Engineer: The target is a DUF7768 domain-containing protein, and the binder is a nanobody. Both chains are numbered sequentially from their first residue.

Target sequence: MSRMKKLIYTAMSKKNFFQKWRIVKFVLENGQVPLNPFMLFDYFLVDSIDHDLVRNSNNAIIERCDELWTFGEIADGVKKEIEIAKKLNKPIKYFDISKLPEEIKEIQENKIIFEGD

Starting nanobody: QVQLQESGGGLVQAGGSLRLSCVASGRSISDDTMVWFRQAPGKERKFVAAIEGGRTQYAESVKGRFTISRDNAKNTVHLQMNSLKPEDTAVYYCHSFDRFTLKEYWGKGTQVTVSS

A model of the two together, with the target as the first chain:
Amino acid sequence: MSRMKKLIYTAMSKKNFFQKWRIVKFVLENGQVPLNPFMLFDYFLVDSIDHDLVRNSNNAIIERCDELWTFGEIADGVKKEIEIAKKLNKPIKYFDISKLPEEIKEIQENKIIFEGD
Amino acid sequence: QVQLQESGGGLVQAGGSLRLSCVASGRSISDDTMVWFRQAPGKERKFVAAIEGGRTQYAESVKGRFTISRDNAKNTVHLQMNSLKPEDTAVYYCHSFDRFTLKEYWGKGTQVTVSS
């Protein structure tokens, strides 16, 4: 049971939409199962329906994931996702992607950067 | 075998324009996230522009001057570069990601040199 792969919600700003495949690959190479919101809700769907439907669905996915991992600068939507994960006592990891395509690096929470400051 | 081949680079005066092309063979890129990166001498490779479906994204330094587009019938991605500046001088690389195998594909690059 402790060896089961974990479901990882890959929280990321829409500004990094083009990096989603690289992020998914990283989670797979770390031995876990990625659930990426921009792969589930592709550009055809995200732009054609109410944003609240997408947000509520992503929140429901977080509730079912084992951990939440953030990638890149923290957007307002990702802040809310972090809050949900904290309320549910889910492990959270933070990753810096500023050096893509070369590397993704785990950082401590006190070093995260928020979008727009 | 999957290949990405860039073309359209060259020497151009500041304020000029170039149109880069990236032709893919061995697979369809219509569903891929296609990205242009550039690398100036001695520097890290940097994001320039991306396209997936109808969605585009640009580095702040090129926004309003560069336009990425895709021609699915020709399996080709373009980068229209207008109002070129000397700081745009770099090797420009085409990139795609195969969503099924998670393999990355890179072109060989095309040199863009902008003279003042």

What chemical problem does this site pose?

Analyst: It mixes greasy and charged surface. The target's Phe17, Phe18, Trp21, Val24, Met39, Tyr43 and Phe44 offer rings and nonpolar area, while Lys14, Lys15, Lys20, Arg22 and Lys25 bring positive charge and Asp42 and Asp47 negative charge. A binder has to cover the first group without mismatching the others. Nobody has measured binding here: every structure and every effect we discuss comes from a prediction model.

Engineer: Start with Gln57 in CDR2, which packs on the target's Lys15. Does Q57N improve affinity for the target?

Analyst: No, predicted affinity drops. Asn57 hydrogen-bonds to the backbone of Lys15 and packs on Phe18, so the local contacts don't explain the loss. Elsewhere, binder Leu102 loses its backbone hydrogen bond to Lys25 and its packing there, which may be part of the cost. The starting design remains the reference.

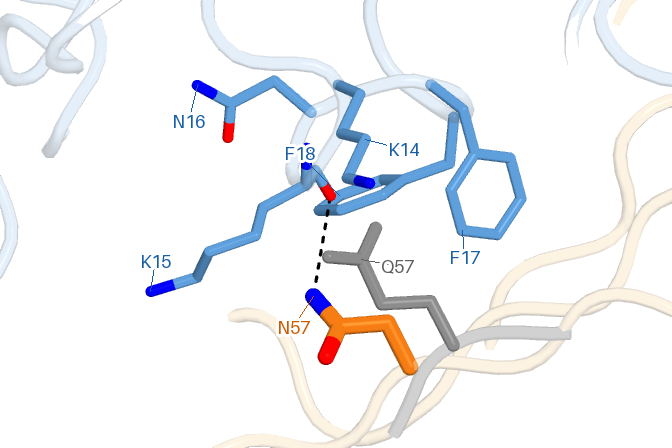
Close-up of Q57N, with the old side chain in gray, the new one in orange and target residues, including Lys15 and Phe18, in blue. Throughout, dashed lines are the polar contacts of just the one model drawn; some don't hold up in repeat predictions, and the text doesn't count them.

Engineer: Leu102 itself sits in CDR3. How should the L102W mutant rank against the reference?

Analyst: Above it, by prediction. Leu102 packs on Lys25 and makes a backbone hydrogen bond to it. Trp102 gives up both and packs on Val24 instead, while Phe97 loses its contact with Arg22. The likely gain is a broad aromatic surface over a nonpolar residue. L102W is carried forward as the new reference.

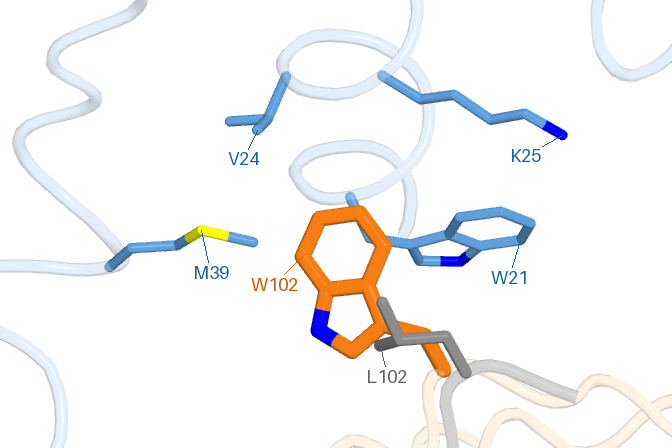
Close-up of L102W, with the target's Trp21, Val24, Lys25 and Met39.

Engineer: Ala50, in CDR2, lies against the target's Phe18. What happens to binding with A50R?

Analyst: It gets much weaker in the model. The small Ala50 packs neatly on Phe18, whereas the model can't place Arg50 with any confidence. A long, charged side chain probably doesn't suit a spot filled by a methyl group against a ring. The reference stands.

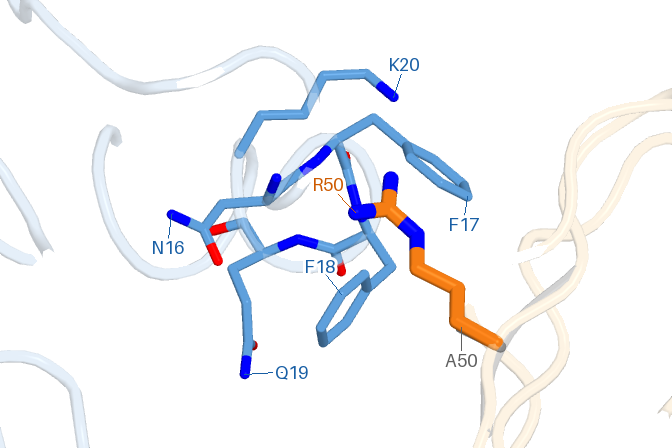
Close-up of A50R, with target residues including Phe17, Phe18 and Lys20.

Engineer: Quick one on CDR3, where Phe97 packs on the target's Trp21: does F97K make the nanobody bind better?

Analyst: No, it is predicted to bind far worse. Lys97 has no reliable placement, so the ring-on-ring contact with Trp21 is gone. A flexible charged chain is presumably a poor substitute for an aromatic one here. The reference is unchanged.

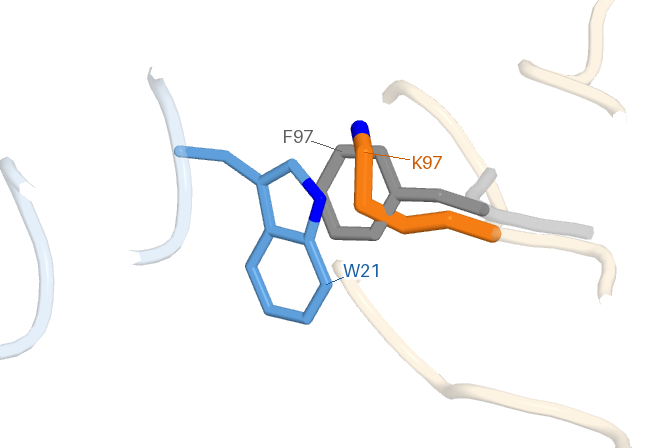
Close-up of F97K, with the target's Trp21.

Engineer: Now a double mutant in CDR2, R55H with T56D. Does affinity improve?

Analyst: No, the model has it dropping sharply. In the reference, Arg55 packs on Phe17 and forms a salt bridge with Asp42, despite having Lys20 close by. His55 turns to Tyr43 and Asp47, hydrogen-bonding to the latter. Thr56 only grazes Phe17, and Asp56 touches nothing steadily. Gln57 gains a hydrogen bond to the backbone of Lys14 but leaves Phe17. Losing the Asp42 salt bridge may matter, though the two changes can't be separated. We keep the reference.

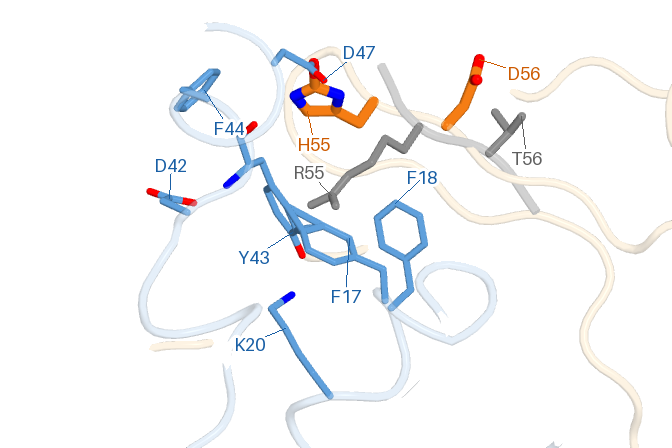
Close-up of R55H and T56D, with target residues including Phe17, Asp42, Tyr43 and Asp47.

Engineer: Where would you rank E52R plus F97S, one change in CDR2 and one in CDR3?

Analyst: Far below the reference, as predicted. Glu52 packs on Phe17 and forms a salt bridge with Lys20; Phe97 packs on Trp21. Neither replacement settles into a trustworthy position. Arg52 would bring positive charge towards a lysine, and Ser97 has no ring to offer Trp21, but the pair can't tell us which hurts more. Neither change is kept.

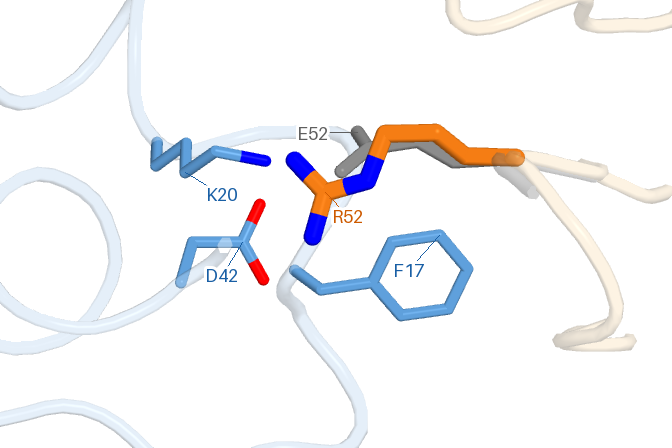
Close-up of the E52R change, with the target's Phe17, Lys20 and Asp42.

Engineer: Back to position 57, where Gln57 now packs on Lys15, Phe17 and Phe18. What happens with Q57K?

Analyst: Predicted binding gets much weaker. Lys57 still packs on Lys15 and Phe18 but loses Phe17. The likely problem is charge, since this sets one lysine against another. Gln57 stays in the reference.

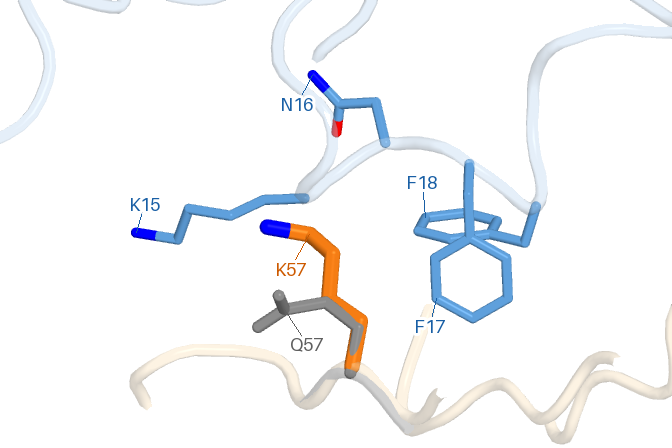
Close-up of Q57K, with target residues including Lys15, Phe17 and Phe18.

Engineer: Does R55S combined with F97K help the nanobody bind?

Analyst: No, the model expects far worse binding. Neither Ser55 nor Lys97 takes up a dependable position, so Arg55's contacts with Phe17 and Asp42 go, as does Phe97's with Trp21. F97K alone is already predicted to be very damaging, so this mutant says little about Ser55. The reference holds.

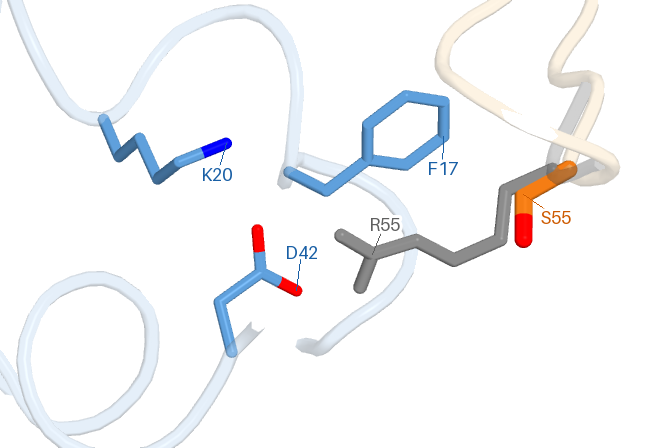
Close-up of the R55S change, with the target's Phe17, Lys20 and Asp42.

Engineer: Take T33L in CDR1 with R99K in CDR3. Is affinity any better?

Analyst: No, it is predicted to fall a long way. Leu33 packs on Phe18 just as Thr33 does, and the binder's Lys99 packs on Trp21 where Arg99 has no steady partner. Arg55 also reaches Phe44, and Gln57 hydrogen-bonds to the backbone of Lys14. Against that, Val35 comes off Phe18 and Glu52 off Phe17. These shifts don't account for so large a drop, and the changes aren't tested apart. Both are dropped.

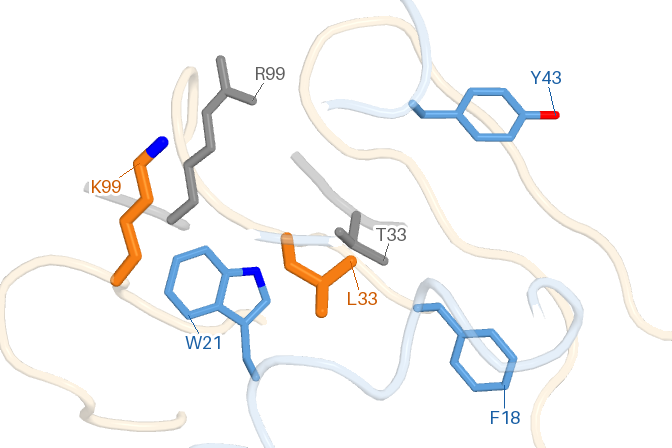
Close-up of T33L and R99K, with the target's Phe18, Trp21 and Tyr43.

Engineer: How does E52L alone rank against the reference?

Analyst: Far below, on the model's reckoning. Leu52 packs on Phe18, but the salt bridge with Lys20 and the packing on Phe17 are gone. Arg55 also swaps Phe17 for Phe44, while Phe37 picks up Gln19. Presumably a greasy side chain can't make up for the lost negative charge beside Lys20. Glu52 stays.

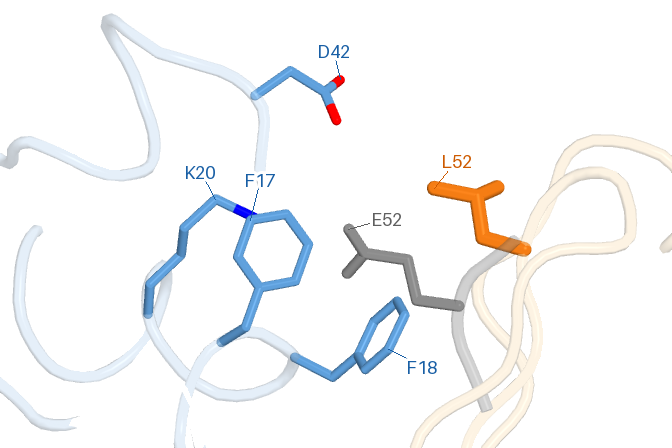
Close-up of E52L, with the target's Phe17, Phe18, Lys20 and Asp42.

Engineer: And if we go with E52H?

Analyst: Binding again weakens greatly, by prediction. His52 merely brushes Phe44, and Arg55 makes the same move from Phe17 to Phe44. The Lys20 salt bridge is lost here too, which fits the idea that this position needs an acid. The reference is still the L102W mutant.

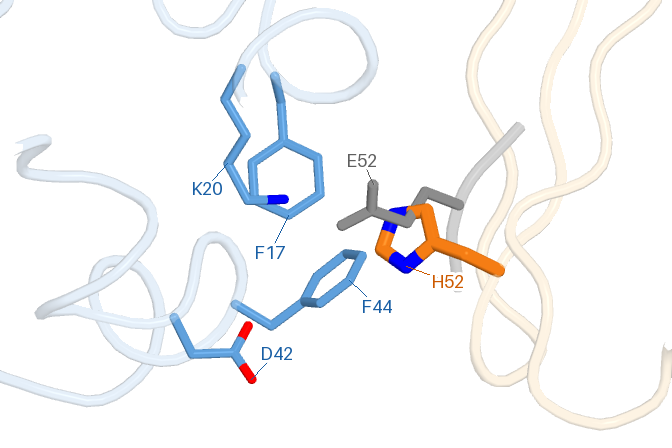
Close-up of E52H, with the target's Phe17, Lys20, Asp42 and Phe44.

Engineer: Does G54R in CDR2, paired with F97W in CDR3, make the nanobody bind better?

Analyst: Yes, predicted binding goes up. Gly54 has no steady contact, and Arg54 only skims Phe44. Trp97 keeps the packing on Trp21 and adds Arg22. The larger aromatic surface is a plausible source of the gain, but neither change is tested alone. Both are carried forward, joining L102W in the new reference.

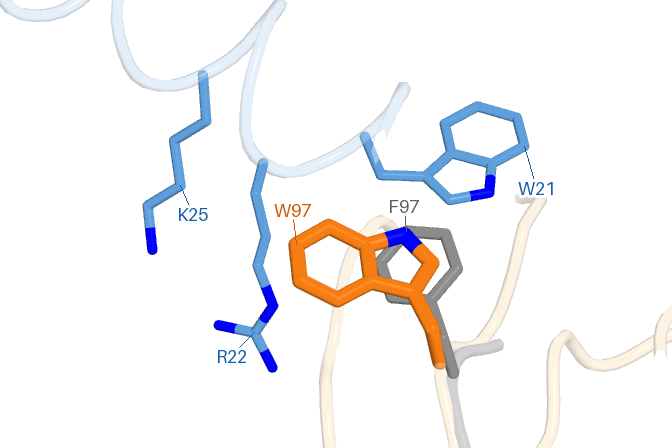
Close-up of the F97W change, with the target's Trp21, Arg22 and Lys25.

Engineer: In this reference Arg55 packs on Phe17 and Tyr43. Does R55V improve affinity?

Analyst: No, modelled affinity drops. Val55 packs on Phe18 and Tyr43. Several contacts appear: Gln57 to the backbone of Lys14, Trp102 to Lys25, Glu104 to Trp21. However, Val35 leaves Phe18, and Arg99 loses both Trp21 and its salt bridge with Asp42. Valine also removes a positive charge from an area with two target aspartates, a likely handicap. Arg55 is retained.

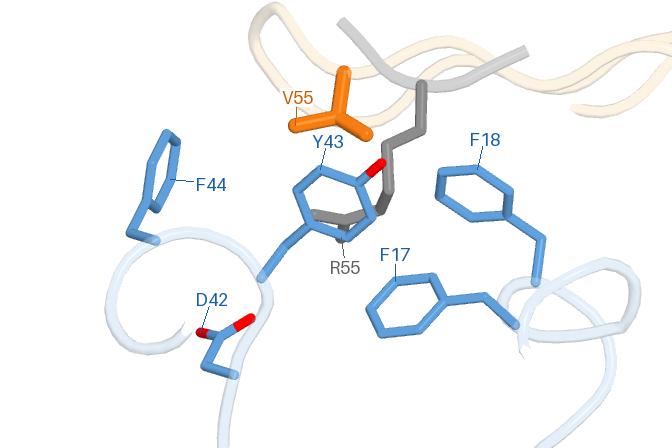
Close-up of R55V, with target residues including Phe17, Phe18, Asp42 and Tyr43.

Engineer: How should I51T plus Q57S, both in CDR2, be ranked?

Analyst: Above the reference, according to the prediction. Thr51 grazes Phe17 much as Ile51 does. Ser57 gives up packing on Lys15 for a hydrogen bond to its backbone, and still packs on Phe17 and Phe18. Glu104 gains Trp21, while Arg99 loses Trp21 and Trp102 loses Leu28. A small polar side chain seems to suit position 57, though Asn57 makes a similar hydrogen bond without a predicted benefit, and Thr51's share is unknown. Both changes enter the reference.

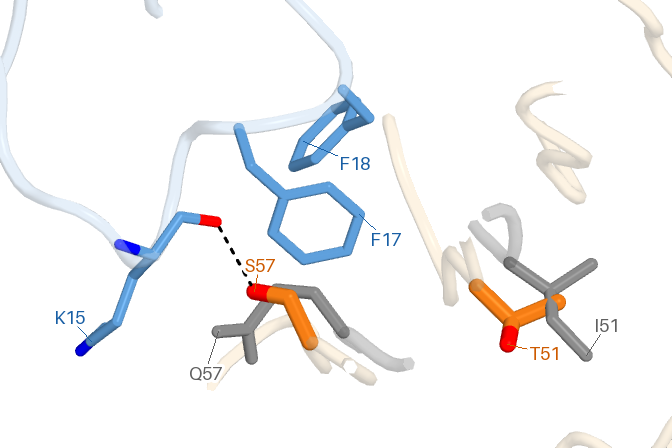
Close-up of Q57S and I51T, with the target's Lys15, Phe17 and Phe18.

Engineer: What happens to binding with H95L and W97L, both in CDR3?

Analyst: It is predicted to become much weaker. His95 hydrogen-bonds to Arg22, and Leu95 scarcely meets it. Leu97 still packs on Trp21, but without an aromatic ring. Trp106 also comes away from Pro101. Losing polar and aromatic character together may explain the drop, with the shares unresolved. Neither change is kept.

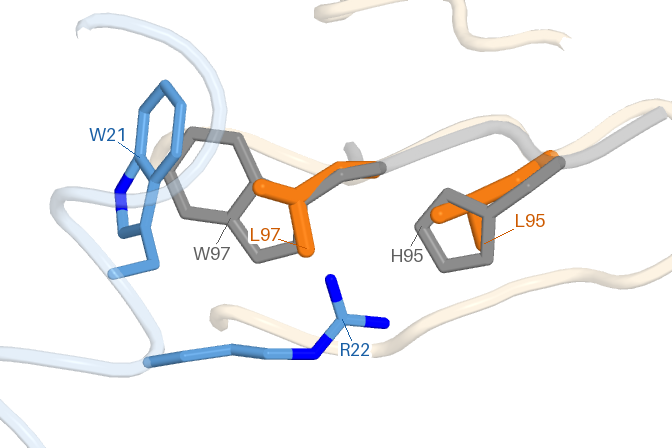
Close-up of W97L and H95L, with the target's Trp21 and Arg22.

Engineer: Does R54W with S57G bind the target better?

Analyst: No, far worse in the model. Arg54 skims Tyr43, Phe44 and Asp47; Trp54 skims only Tyr43. Gly57, having no side chain, loses the hydrogen bond to Lys15's backbone and nearly all its packing, a probable cost. Arg99 also loses its salt bridge with Asp42. New packing by His95 on Trp21 and Trp102 on Leu28 evidently doesn't compensate, nor does Lys63 moving away from Lys15. The reference stays put.

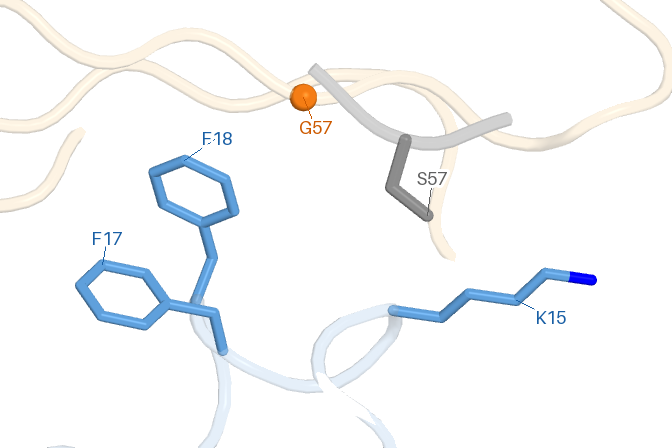
Close-up of the S57G change, with the target's Lys15, Phe17 and Phe18.

Engineer: And T56F with S57R, again in CDR2: does affinity improve?

Analyst: No, it is predicted to drop heavily. Phe56 just brushes Phe44, where Thr56 brushes Phe17. Arg57 packs on Tyr43 and Phe44 and hydrogen-bonds to Phe44's backbone, but abandons Lys15, Phe17 and Phe18. Lys63 again moves off Lys15. A bulky, charged side chain probably can't stay where serine sits, though Phe56 may contribute. The reference is kept.

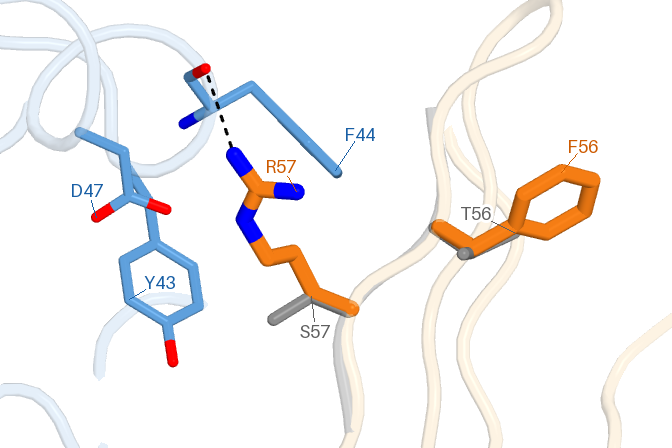
Close-up of S57R and T56F, with the target's Tyr43, Phe44 and Asp47.

Engineer: So which design finishes on top?

Analyst: The one carrying L102W, G54R, F97W, I51T and Q57S, predicted to bind far better than the starting nanobody.

Final sequence: QVQLQESGGGLVQAGGSLRLSCVASGRSISDDTMVWFRQAPGKERKFVAATEGRRTSYAESVKGRFTISRDNAKNTVHLQMNSLKPEDTAVYYCHSWDRFTWKEYWGKGTQVTVSS

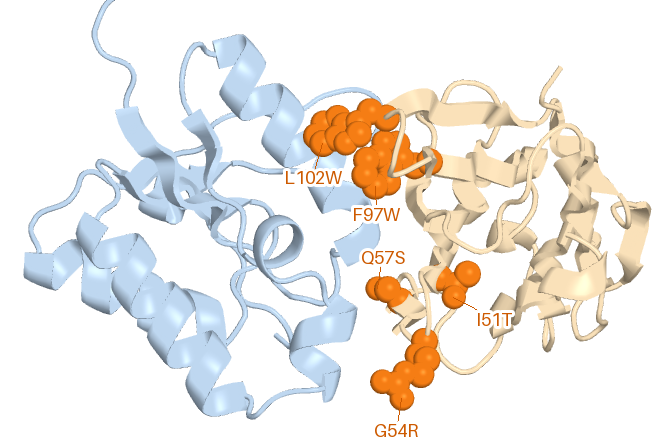
The whole final complex, with the target in pale blue, the binder in pale orange and the side chains that differ from the start as orange spheres.

Engineer: What does this target want from a binder?

Analyst: The predictions favor aromatic side chains in CDR3. Trp102 packs on Trp21, Val24 and Met39 in the final model, and Trp97 packs on Trp21; lysine at 97 is strongly disfavored, and serine or leucine also fares badly there, though only in paired changes. In CDR2, they favor an acid at 52 to meet Lys20, since Arg, Leu and His all do much worse, Arg only in a pair. They favor arginine at 55, near Asp42 and Asp47; valine alone is worse, while His and Ser are tested only in combinations. Position 50 should stay small against Phe18. Position 57 appears to want a small polar side chain such as serine, although asparagine falls short and serine arrives together with I51T. Avoid lysine there, and be wary of arginine or glycine. His95, hydrogen-bonded to Arg22, looks worth keeping, but its role is never isolated. The broad rule is to cover the rings with rings, answer each charge with its opposite, and keep added positive charge away from the target's lysines.